# A nanobody against an archaeal nucleotidyltransferase domain protein

Target, an archaeal nucleotidyltransferase domain protein: MILMLPKIKNSLKTEKNVLFAYVYGSFARGEADYSDIDIAVFLSKVPKNSADYEARLKQKLERQTGKPVEVRIMNSMPLLLKSRVLKEGKTIFSRNKRARIGFETALIGQYLDFSHLMQEFDQRRLERYGIR

Starting nanobody (VHH): QVQLQESGGGSVQAGGSLKLSCAASGRTSGISSMGWFRQAPGQDREFVATIILRSFTVYADSVKGRFTISRDNAKNTGYLQMNSLKPEDTAVYYCAASKIPFFREEDDVSYWGQGTQVTVSS

A model of the two together, with the target as the first chain:
């Protein structure tokens, strides 16, 4: 983990479109038997062909690390996956600290609003149908 | 300036429990988040847990299910309940607080406590 993070960080620094990035999954948790390295990148501008961008960056990072890498664009992740990356992952690169803090602040707010709304929805269903 | 004072450290047998406290004093209105790091001998300081707004919590995987972080904003005090302690949990535990809403890295921490020793015997 320690030796791989500097390689990933240095490779991401050359990607001008990447504002900040996280490592998550089993590698980020320090598991010795991780199968691949999961990377989430937040971009200044999301490209038209996101899959091609993810594949190119995957190849670049695999060459640098010698390990399987999975890259996901964080801008378009579903709310619950974004929240999991934030809670379970680690920041490995930040070109723009203000953008990262703004994103994290907004994400936490959205997650808390979603959780509150789901609790109210479930309570109304239980009351309407009498289900416990 | 914010001062953080830890308490509740000590020695315990494996499987035991301890509860750490961190009292914040000074200009505490600027604290958005509180948390804990730890440092074992010869190792880098590592993240343990953080809490935002009393309800958004993040834990290191090595402590999930065993440790619980909480916060009492009226008392400007954070807590770390440590259950099912293992010898690997032996470390100096540092209270941390930040002006920003979320931290997991040392670089995002604004204020550090002096540390409290936790020793877990096998």
């Amino acid at each position: 983990m320690i030796l791989m993070l500097p390689k990933i960080k240095n490779s991401l620094k050359t990607e001008k479109n990447v504002l900040f990035a996280y490592v998550y999954g089993s590698f980020a948790r320090g598991e010795a038997d991780y199968s691949d390295i999961d990377i989430a990148v937040f971009l200044s501008k999301v490209p038209k062909n996101s899959a091609d961008y993810e594949a190119r960056l995957k190849q670049k990072l695999e060459r640098q690390t010698g390990k399987p890498v999975e890259v996901r664009i964080m801008n378009s992740m579903p709310l619950l996956l974004k929240s999991r990356v934030l809670k379970e992952g680690k920041t490995i690169f930040s070109r723009n600290k203000r953008a990262r803090i703004g994103f994290e602040t907004a994400l936490i707010g959205q997650y808390l609003d979603f959780s509150h709304l789901m609790q109210e929805f479930d309570q109304r269903r239980l009351e309407r149908y009498g289900i416990r | 300036q914010v001062q953080l004072q830890e308490s509740g450290g000590g020695s315990v047998q494996a499987g035991g429990s301890l509860k750490l406290s961190c009292a914040a004093s000074g200009r505490t209105s600027g604290i958005s988040s509180m948390g804990w790091f730890r440092q074992a001998p010869g190792q880098d300081r590592e993240f343990v847990a953080t809490i935002i707004l009393r309800s958004f919590t993040v834990y290191a995987d090595s402590v999930k299910g065993r440790f619980t972080i909480s916060r009492d904003n009226a008392k400007n005090t954070g807590y770390l309940q440590m259950n099912s302690l293992k010898p690997e949990d032996t470390a100096v535990y540092y209270c941390a607080a930040s002006k920003i809403p979320f931290f997991r890295e040392e670089d995002d921490v604004s204020y550090w406590g002096q540390g409290t020793q936790v020793t877990v015997s096998s």

The site was mostly helical, mixing hydrophobic target residues such as Leu86, Ile101 and Ile108 with charged ones such as Lys87, Lys97 and Arg100. The nanobody met it mainly through CDR2 and CDR3. Numbering is sequential along each chain, rather than by an antibody scheme.

All structures and effects on binding were computed, not measured. Every swap was in the nanobody, and each mutant was built on and compared with the reference, the best design up to that point.

## 1. S55F, F56I and D107N

Together, S55F, F56I and D107N gave a poorer predicted binder. In CDR2, Phe56 had rested against the target's Leu86, Lys87, Ile108 and Tyr111, whereas Ser55 and CDR3's Asp107 only grazed the target. Losing the broad ring was a plausible cause, but the mutant could not be placed reliably and no swap was isolated.

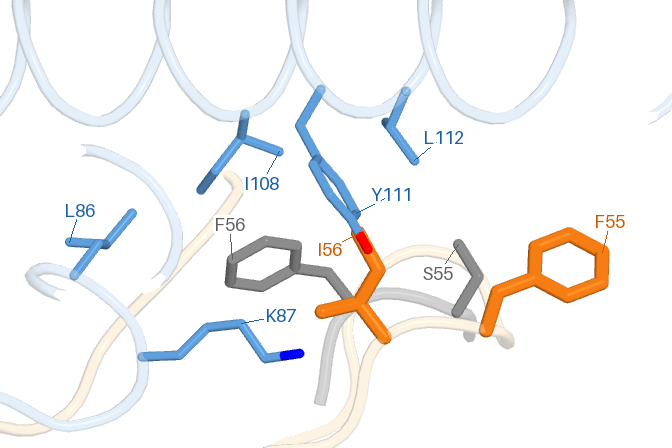
F56I and S55F near Leu86, Lys87, Ile108, Tyr111 and Leu112, with old side chains gray, new ones orange and target residues blue. Here and below, any dashes link polar atoms that lie close in one sampled model; some don't hold up in repeat predictions, and the text doesn't count them.

## 2. V58Y

The V58Y mutant ranked lower. Val58 in CDR2 had leaned on the target's Lys87. With tyrosine the binding arrangement became uncertain, perhaps because a large ring did not fit there.

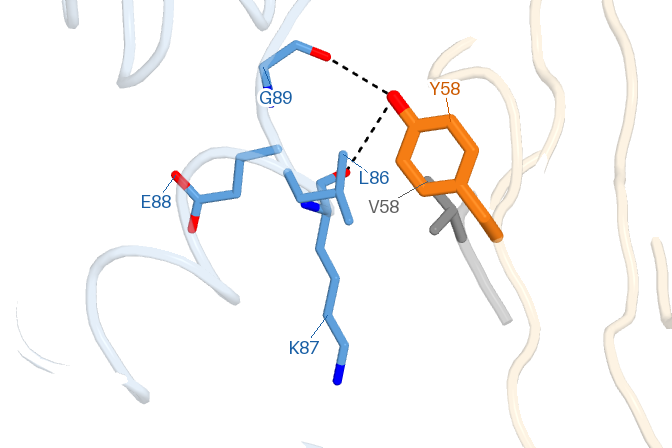
V58Y beside target residues Leu86, Lys87, Glu88 and Gly89.

## 3. F102W

The predicted effect of F102W was negative. Phe102 in CDR3 had nestled against the target's Leu86, Glu104 and Ile108. Tryptophan kept the aromatic character but may have been too bulky, although no dependable pose emerged to confirm this.

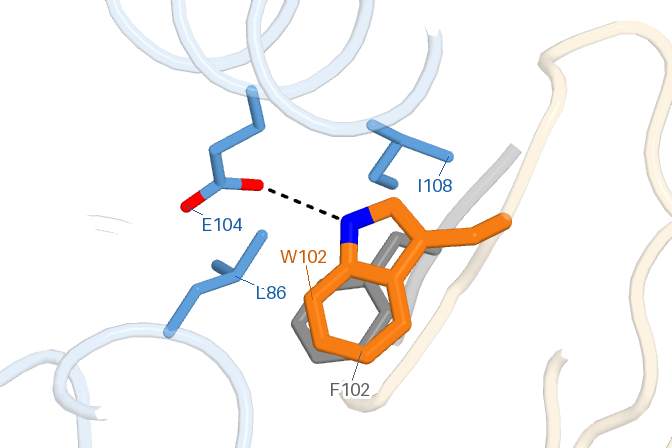
F102W with the target's Leu86, Glu104 and Ile108.

## 4. P101T and R104L

With P101T and R104L in CDR3, the nanobody was expected to be a weaker binder. Pro101 had touched the target's Thr105, and Arg104 had hydrogen-bonded to the backbone of Leu86, Lys87 and Gly89. A leucine side chain cannot donate such bonds, and threonine lacks proline's rigidity. Either could have mattered, and the new pose was unresolved.

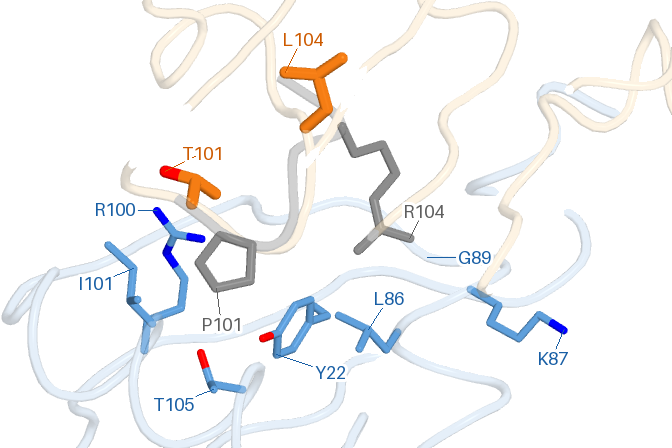
R104L and P101T laid onto the earlier pose, near the target's Leu86, Lys87, Gly89 and Thr105.

## 5. L53I and I100Y

The mutant carrying L53I and I100Y ranked higher and became the reference. Position 53 in CDR2 only brushed the target's Leu112, before and after. In CDR3, Tyr100 kept isoleucine's contact with the target's Ile101 and also reached Lys97. An aromatic ring can lie along a lysine's carbon chain, making this the likelier, though unproven, source of the gain.

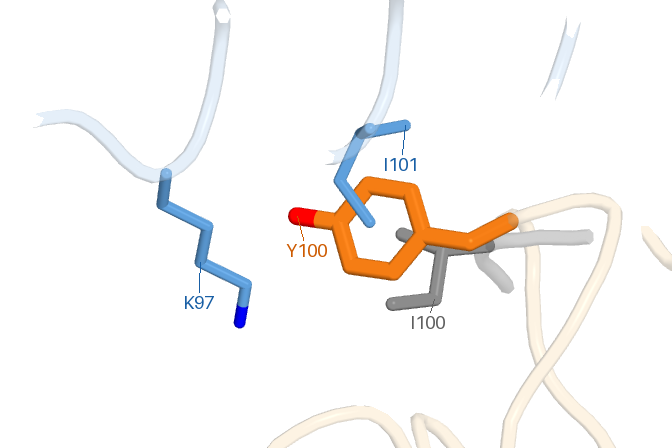
I100Y next to the target's Lys97 and Ile101.

## 6. V58R and D108Y

Combining V58R with D108Y produced a much poorer predicted binder. Asp108 in CDR3 had formed salt bridges with the target's Lys97 and Arg100, which neutral tyrosine could not replace. Arg58 would also have brought positive charge near the target's Lys87. Both explanations were tentative, since the complex was poorly defined.

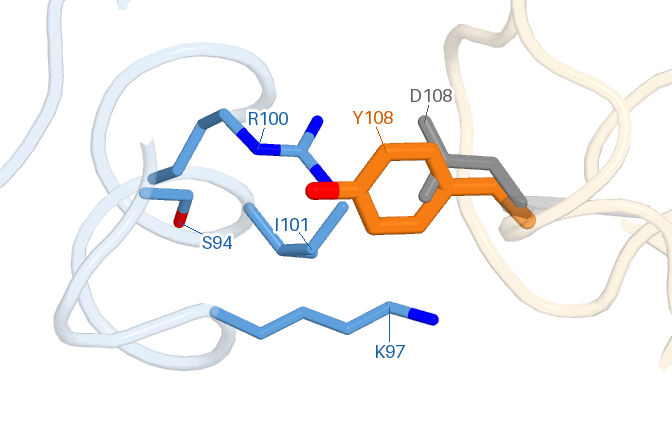
D108Y laid onto the earlier pose, near the target's Lys97, Arg100 and Ile101.

## 7. E105D and D108E

Exchanging two CDR3 acids, E105D and D108E, had a negative predicted effect. Asp105 gained a hydrogen bond to the target's Thr91, and the nanobody's Asp107 gained a salt bridge to Arg100. The longer Glu108 still paired with the target's Arg100, but lost Lys97 and approached Glu104. That repulsion and the lost pairing may have outweighed the gains.

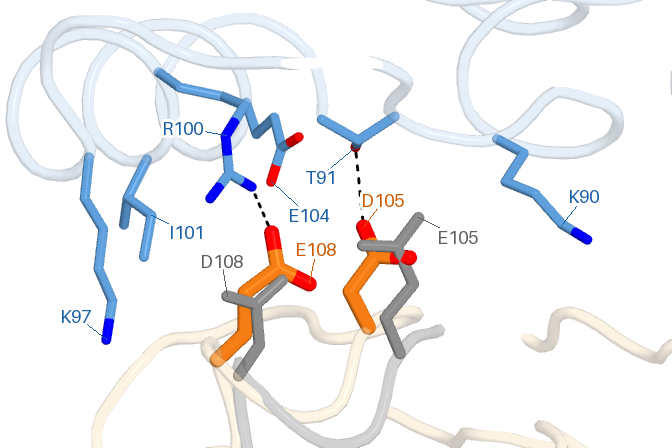
D108E and E105D among the target's Thr91, Lys97, Arg100 and Glu104.

## 8. V58E and D108W

The V58E and D108W mutant ranked far lower. Glutamate might in principle have paired with the target's Lys87, but no trustworthy pose showed it. Tryptophan removed the charge facing the target's Lys97 and Arg100 and added considerable bulk, a likely liability.

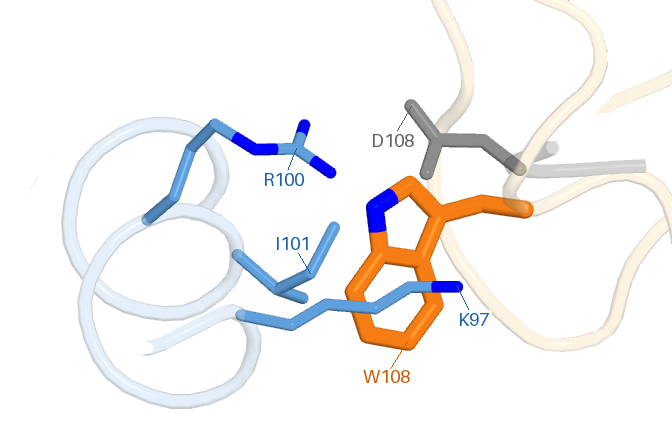
D108W superimposed on the earlier pose, with the target's Lys97, Arg100 and Ile101.

## 9. F102R and D108L

F102R with D108L was expected to be a weaker binder. The swaps put a charge where Phe102 had met the target's Leu86 and Ile108, and a hydrocarbon where Asp108 had met Lys97 and Arg100. Both looked chemically mismatched, though the model did not settle on a placement.

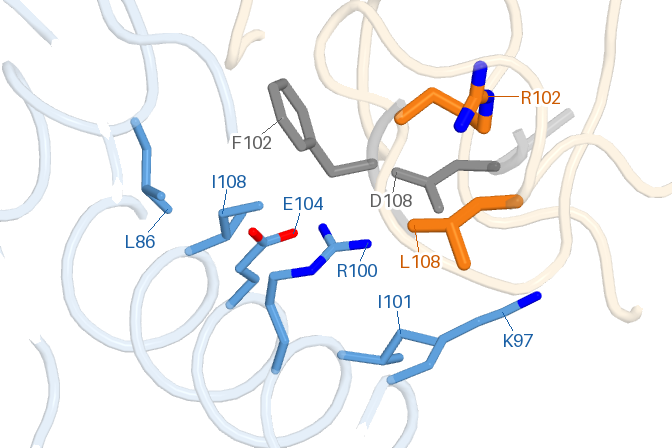
D108L and F102R near the target's Leu86, Lys97, Arg100 and Ile108.

## 10. E105H and D108Y

For E105H with D108Y, the predicted effect was strongly negative. Glu105 had only skimmed the target's Lys90 and Thr91, so the loss of Asp108's salt bridges was the more obvious suspect. The pose was again uncertain. An aromatic residue at 108 had now accompanied large drops alongside three different swaps.

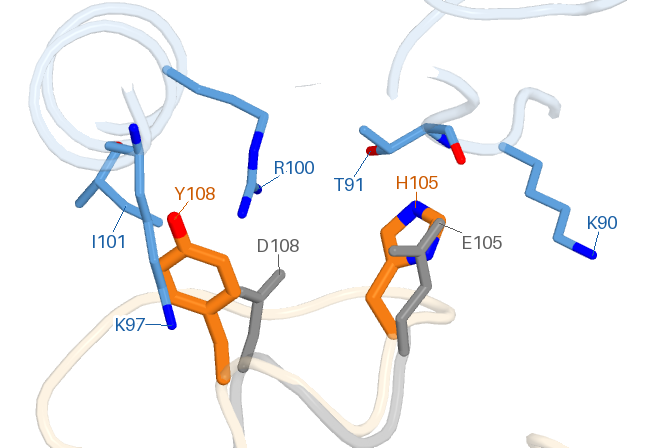
E105H and D108Y placed on the earlier pose, near the target's Lys90, Thr91, Lys97 and Arg100.

## 11. I52Y

I52Y alone made a better predicted binder and was carried forward. Ile52 in CDR2 had contacted the target's Ile108, while tyrosine spanned both Ile108 and Leu112. The nanobody's Phe56 also gained contact with Leu112, and Pro101 with Ile108. The larger ring apparently helped the loops cover this hydrophobic helix face.

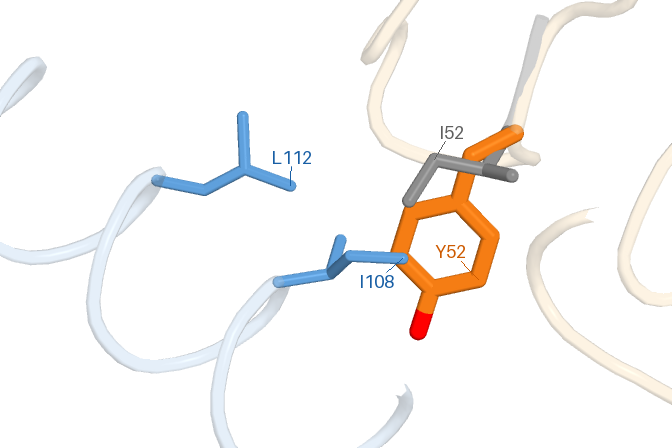
I52Y against the target's Ile108 and Leu112.

## 12. R54I and F56L

The CDR2 pair R54I and F56L ranked far below the reference. Arg54 had lain against the target's Leu112 and formed a salt bridge with Asp113, while Phe56 had covered Lys87, Ile108, Tyr111 and Leu112. The replacements offered neither the charge nor the flat ring. No reliable pose remained, and the two effects could not be separated.

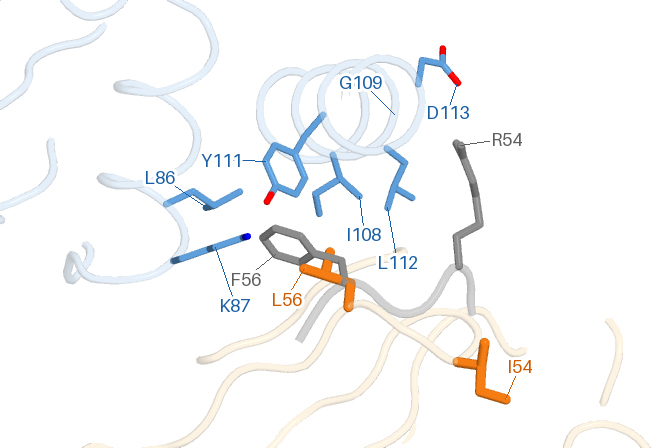
F56L and R54I near the target's Lys87, Ile108, Tyr111, Leu112 and Asp113.

## 13. V58T, P101L and D108G

A poorer predicted binder resulted from V58T, P101L and D108G. The nanobody shifted, with Thr58 making no consistent contact and Leu101 meeting the target's Ile101 instead of Thr105 and Ile108. Glycine gave up Asp108's salt bridges. New contacts, including a salt bridge from framework Asp61 to the target's Lys90, apparently did not compensate.

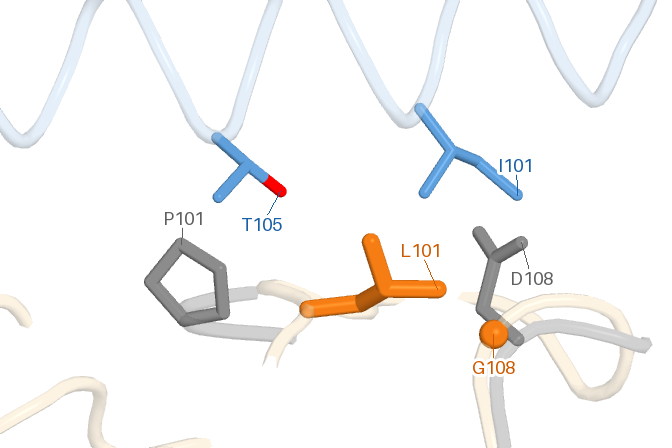
P101L and D108G near the target's Ile101 and Thr105, with the old binder laid onto the new pose.

## 14. F102V, R104K and D108E

The CDR3 swaps F102V, R104K and D108E had a positive predicted effect, and all three entered the reference. Val102 retained only the contact with the target's Leu86. Lys104 hydrogen-bonded to the backbone of the target's Leu86, Lys87 and Gly89, where arginine had by then lost Leu86. Glu108 paired with the target's Arg100 and hydrogen-bonded to Thr91, and the nanobody's Glu105 gained a salt bridge to Lys90.

The smaller valine may have let the loop reseat, though no swap could be credited alone. Unlike in mutant 7, Glu108 showed no close approach to the target's Glu104, suggesting that its value depended on its neighbors.

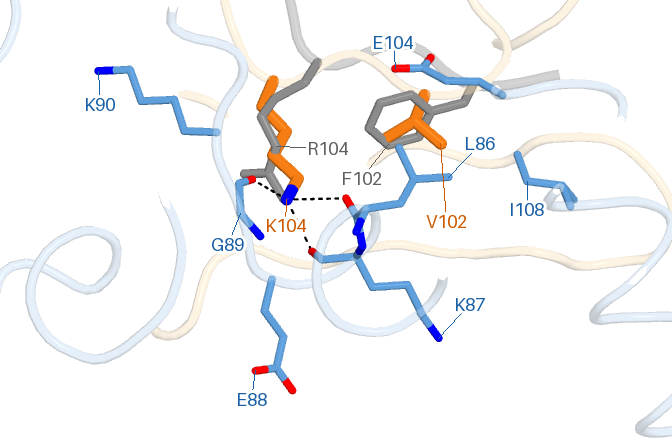
R104K and F102V with the target's Leu86, Lys87, Gly89, Glu104 and Ile108.

## 15. Y52I, E105Q and E108D

With Y52I, E105Q and E108D, the mutant ranked lower. Ile52 still touched the target's Ile108, but neutral Gln105 lost the salt bridge to Lys90. Asp108 regained the target's Lys97 while losing Thr91, and packing by the nanobody's Tyr100, Pro101 and Val102 thinned. Restoring the old salt bridge was not enough to offset the other changes.

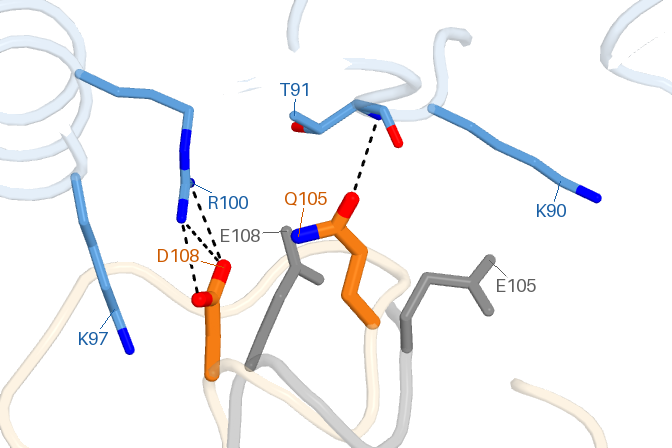
E108D and E105Q beside the target's Lys90, Thr91, Lys97 and Arg100.

## 16. F56Y and K99S

F56Y with K99S was expected to be a stronger binder and replaced the reference. Tyr56 stayed on the target's Ile108 and Tyr111 but left Lys87 and Leu112. In CDR3, Lys99 had touched the target's Ile101, whereas serine hydrogen-bonded to Lys97. Removing a positive charge near this basic patch may have helped, but the contacts did not explain what the tyrosine contributed.

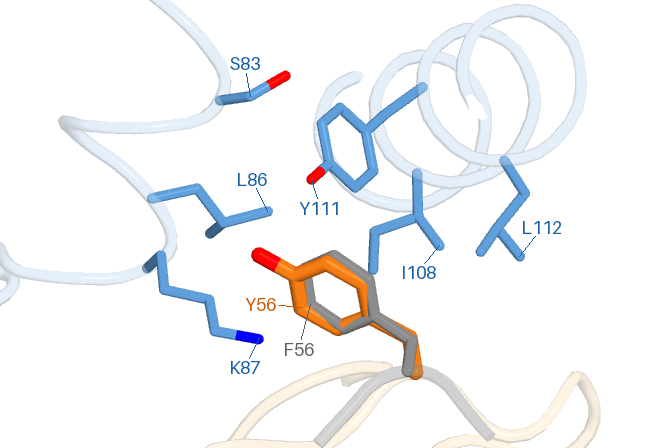
F56Y near the target's Lys87, Ile108, Tyr111 and Leu112.

## 17. R54E and Y100D

R54E and Y100D together gave a far poorer predicted binder. Asp100 formed salt bridges with the target's Lys97 and Arg100, but the nanobody's Ser99 and Glu108 lost their bonds to those residues, suggesting competition for partners. Glu54 no longer held the target's Leu112 or Asp113, as might be expected when an acid replaces a base opposite aspartate.

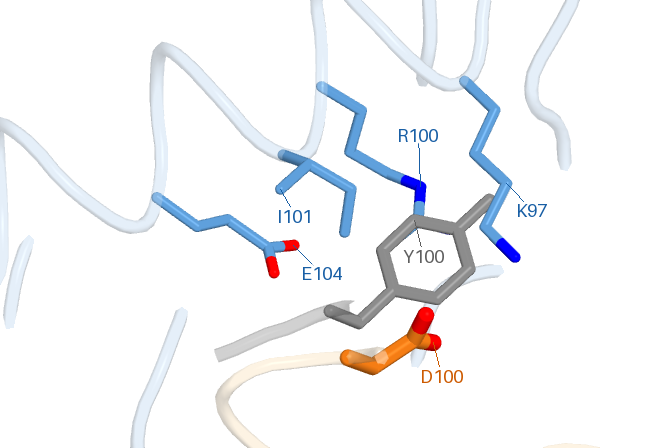
Y100D among the target's Lys97, Arg100, Ile101 and Glu104.

## The final design and what the target wants

Mutant 16 was the best overall, carrying I52Y, L53I, F56Y, K99S, I100Y, F102V, R104K and D108E. It ranked far higher than the start, with moderate confidence in its predicted interface.

Final nanobody: QVQLQESGGGSVQAGGSLKLSCAASGRTSGISSMGWFRQAPGQDREFVATIYIRSYTVYADSVKGRFTISRDNAKNTGYLQMNSLKPEDTAVYYCAASSYPVFKEEDEVSYWGQGTQVTVSS

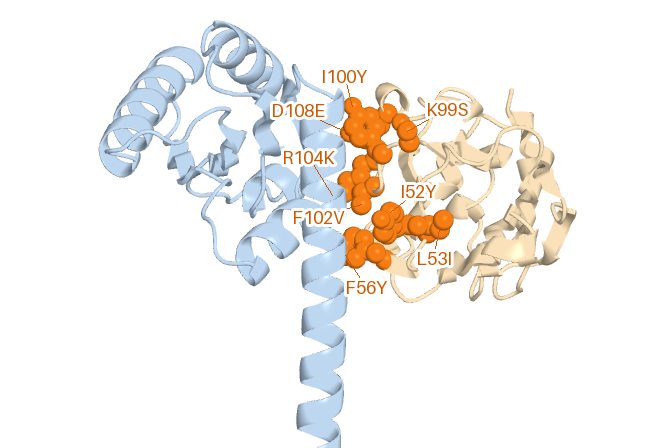
The final complex, with the target pale blue, the binder pale orange and side chains that differ from the start as orange spheres.

The predictions favored aromatic residues at CDR2 positions 52 and 56 over the target's Ile108 and Tyr111, with Arg54 reaching Leu112 and Asp113. In CDR3, they favored Pro101 against the target's Glu104 and Ile108, and a basic hydrogen-bond donor at 104 for the backbone of Leu86, Lys87 and Gly89. The target's Lys97, Arg100 and Ile101 were best met by a small polar residue at 99, tyrosine at 100 and an acid at 108.

Single swaps supported Tyr52 and argued against tyrosine at 58 and tryptophan at 102, while the other preferences rested on combined changes. On that weaker evidence, the predictions favored avoiding aliphatic replacements at 56, loss of the positive charge at 54 or 104, and uncharged residues at 108, especially aromatic ones.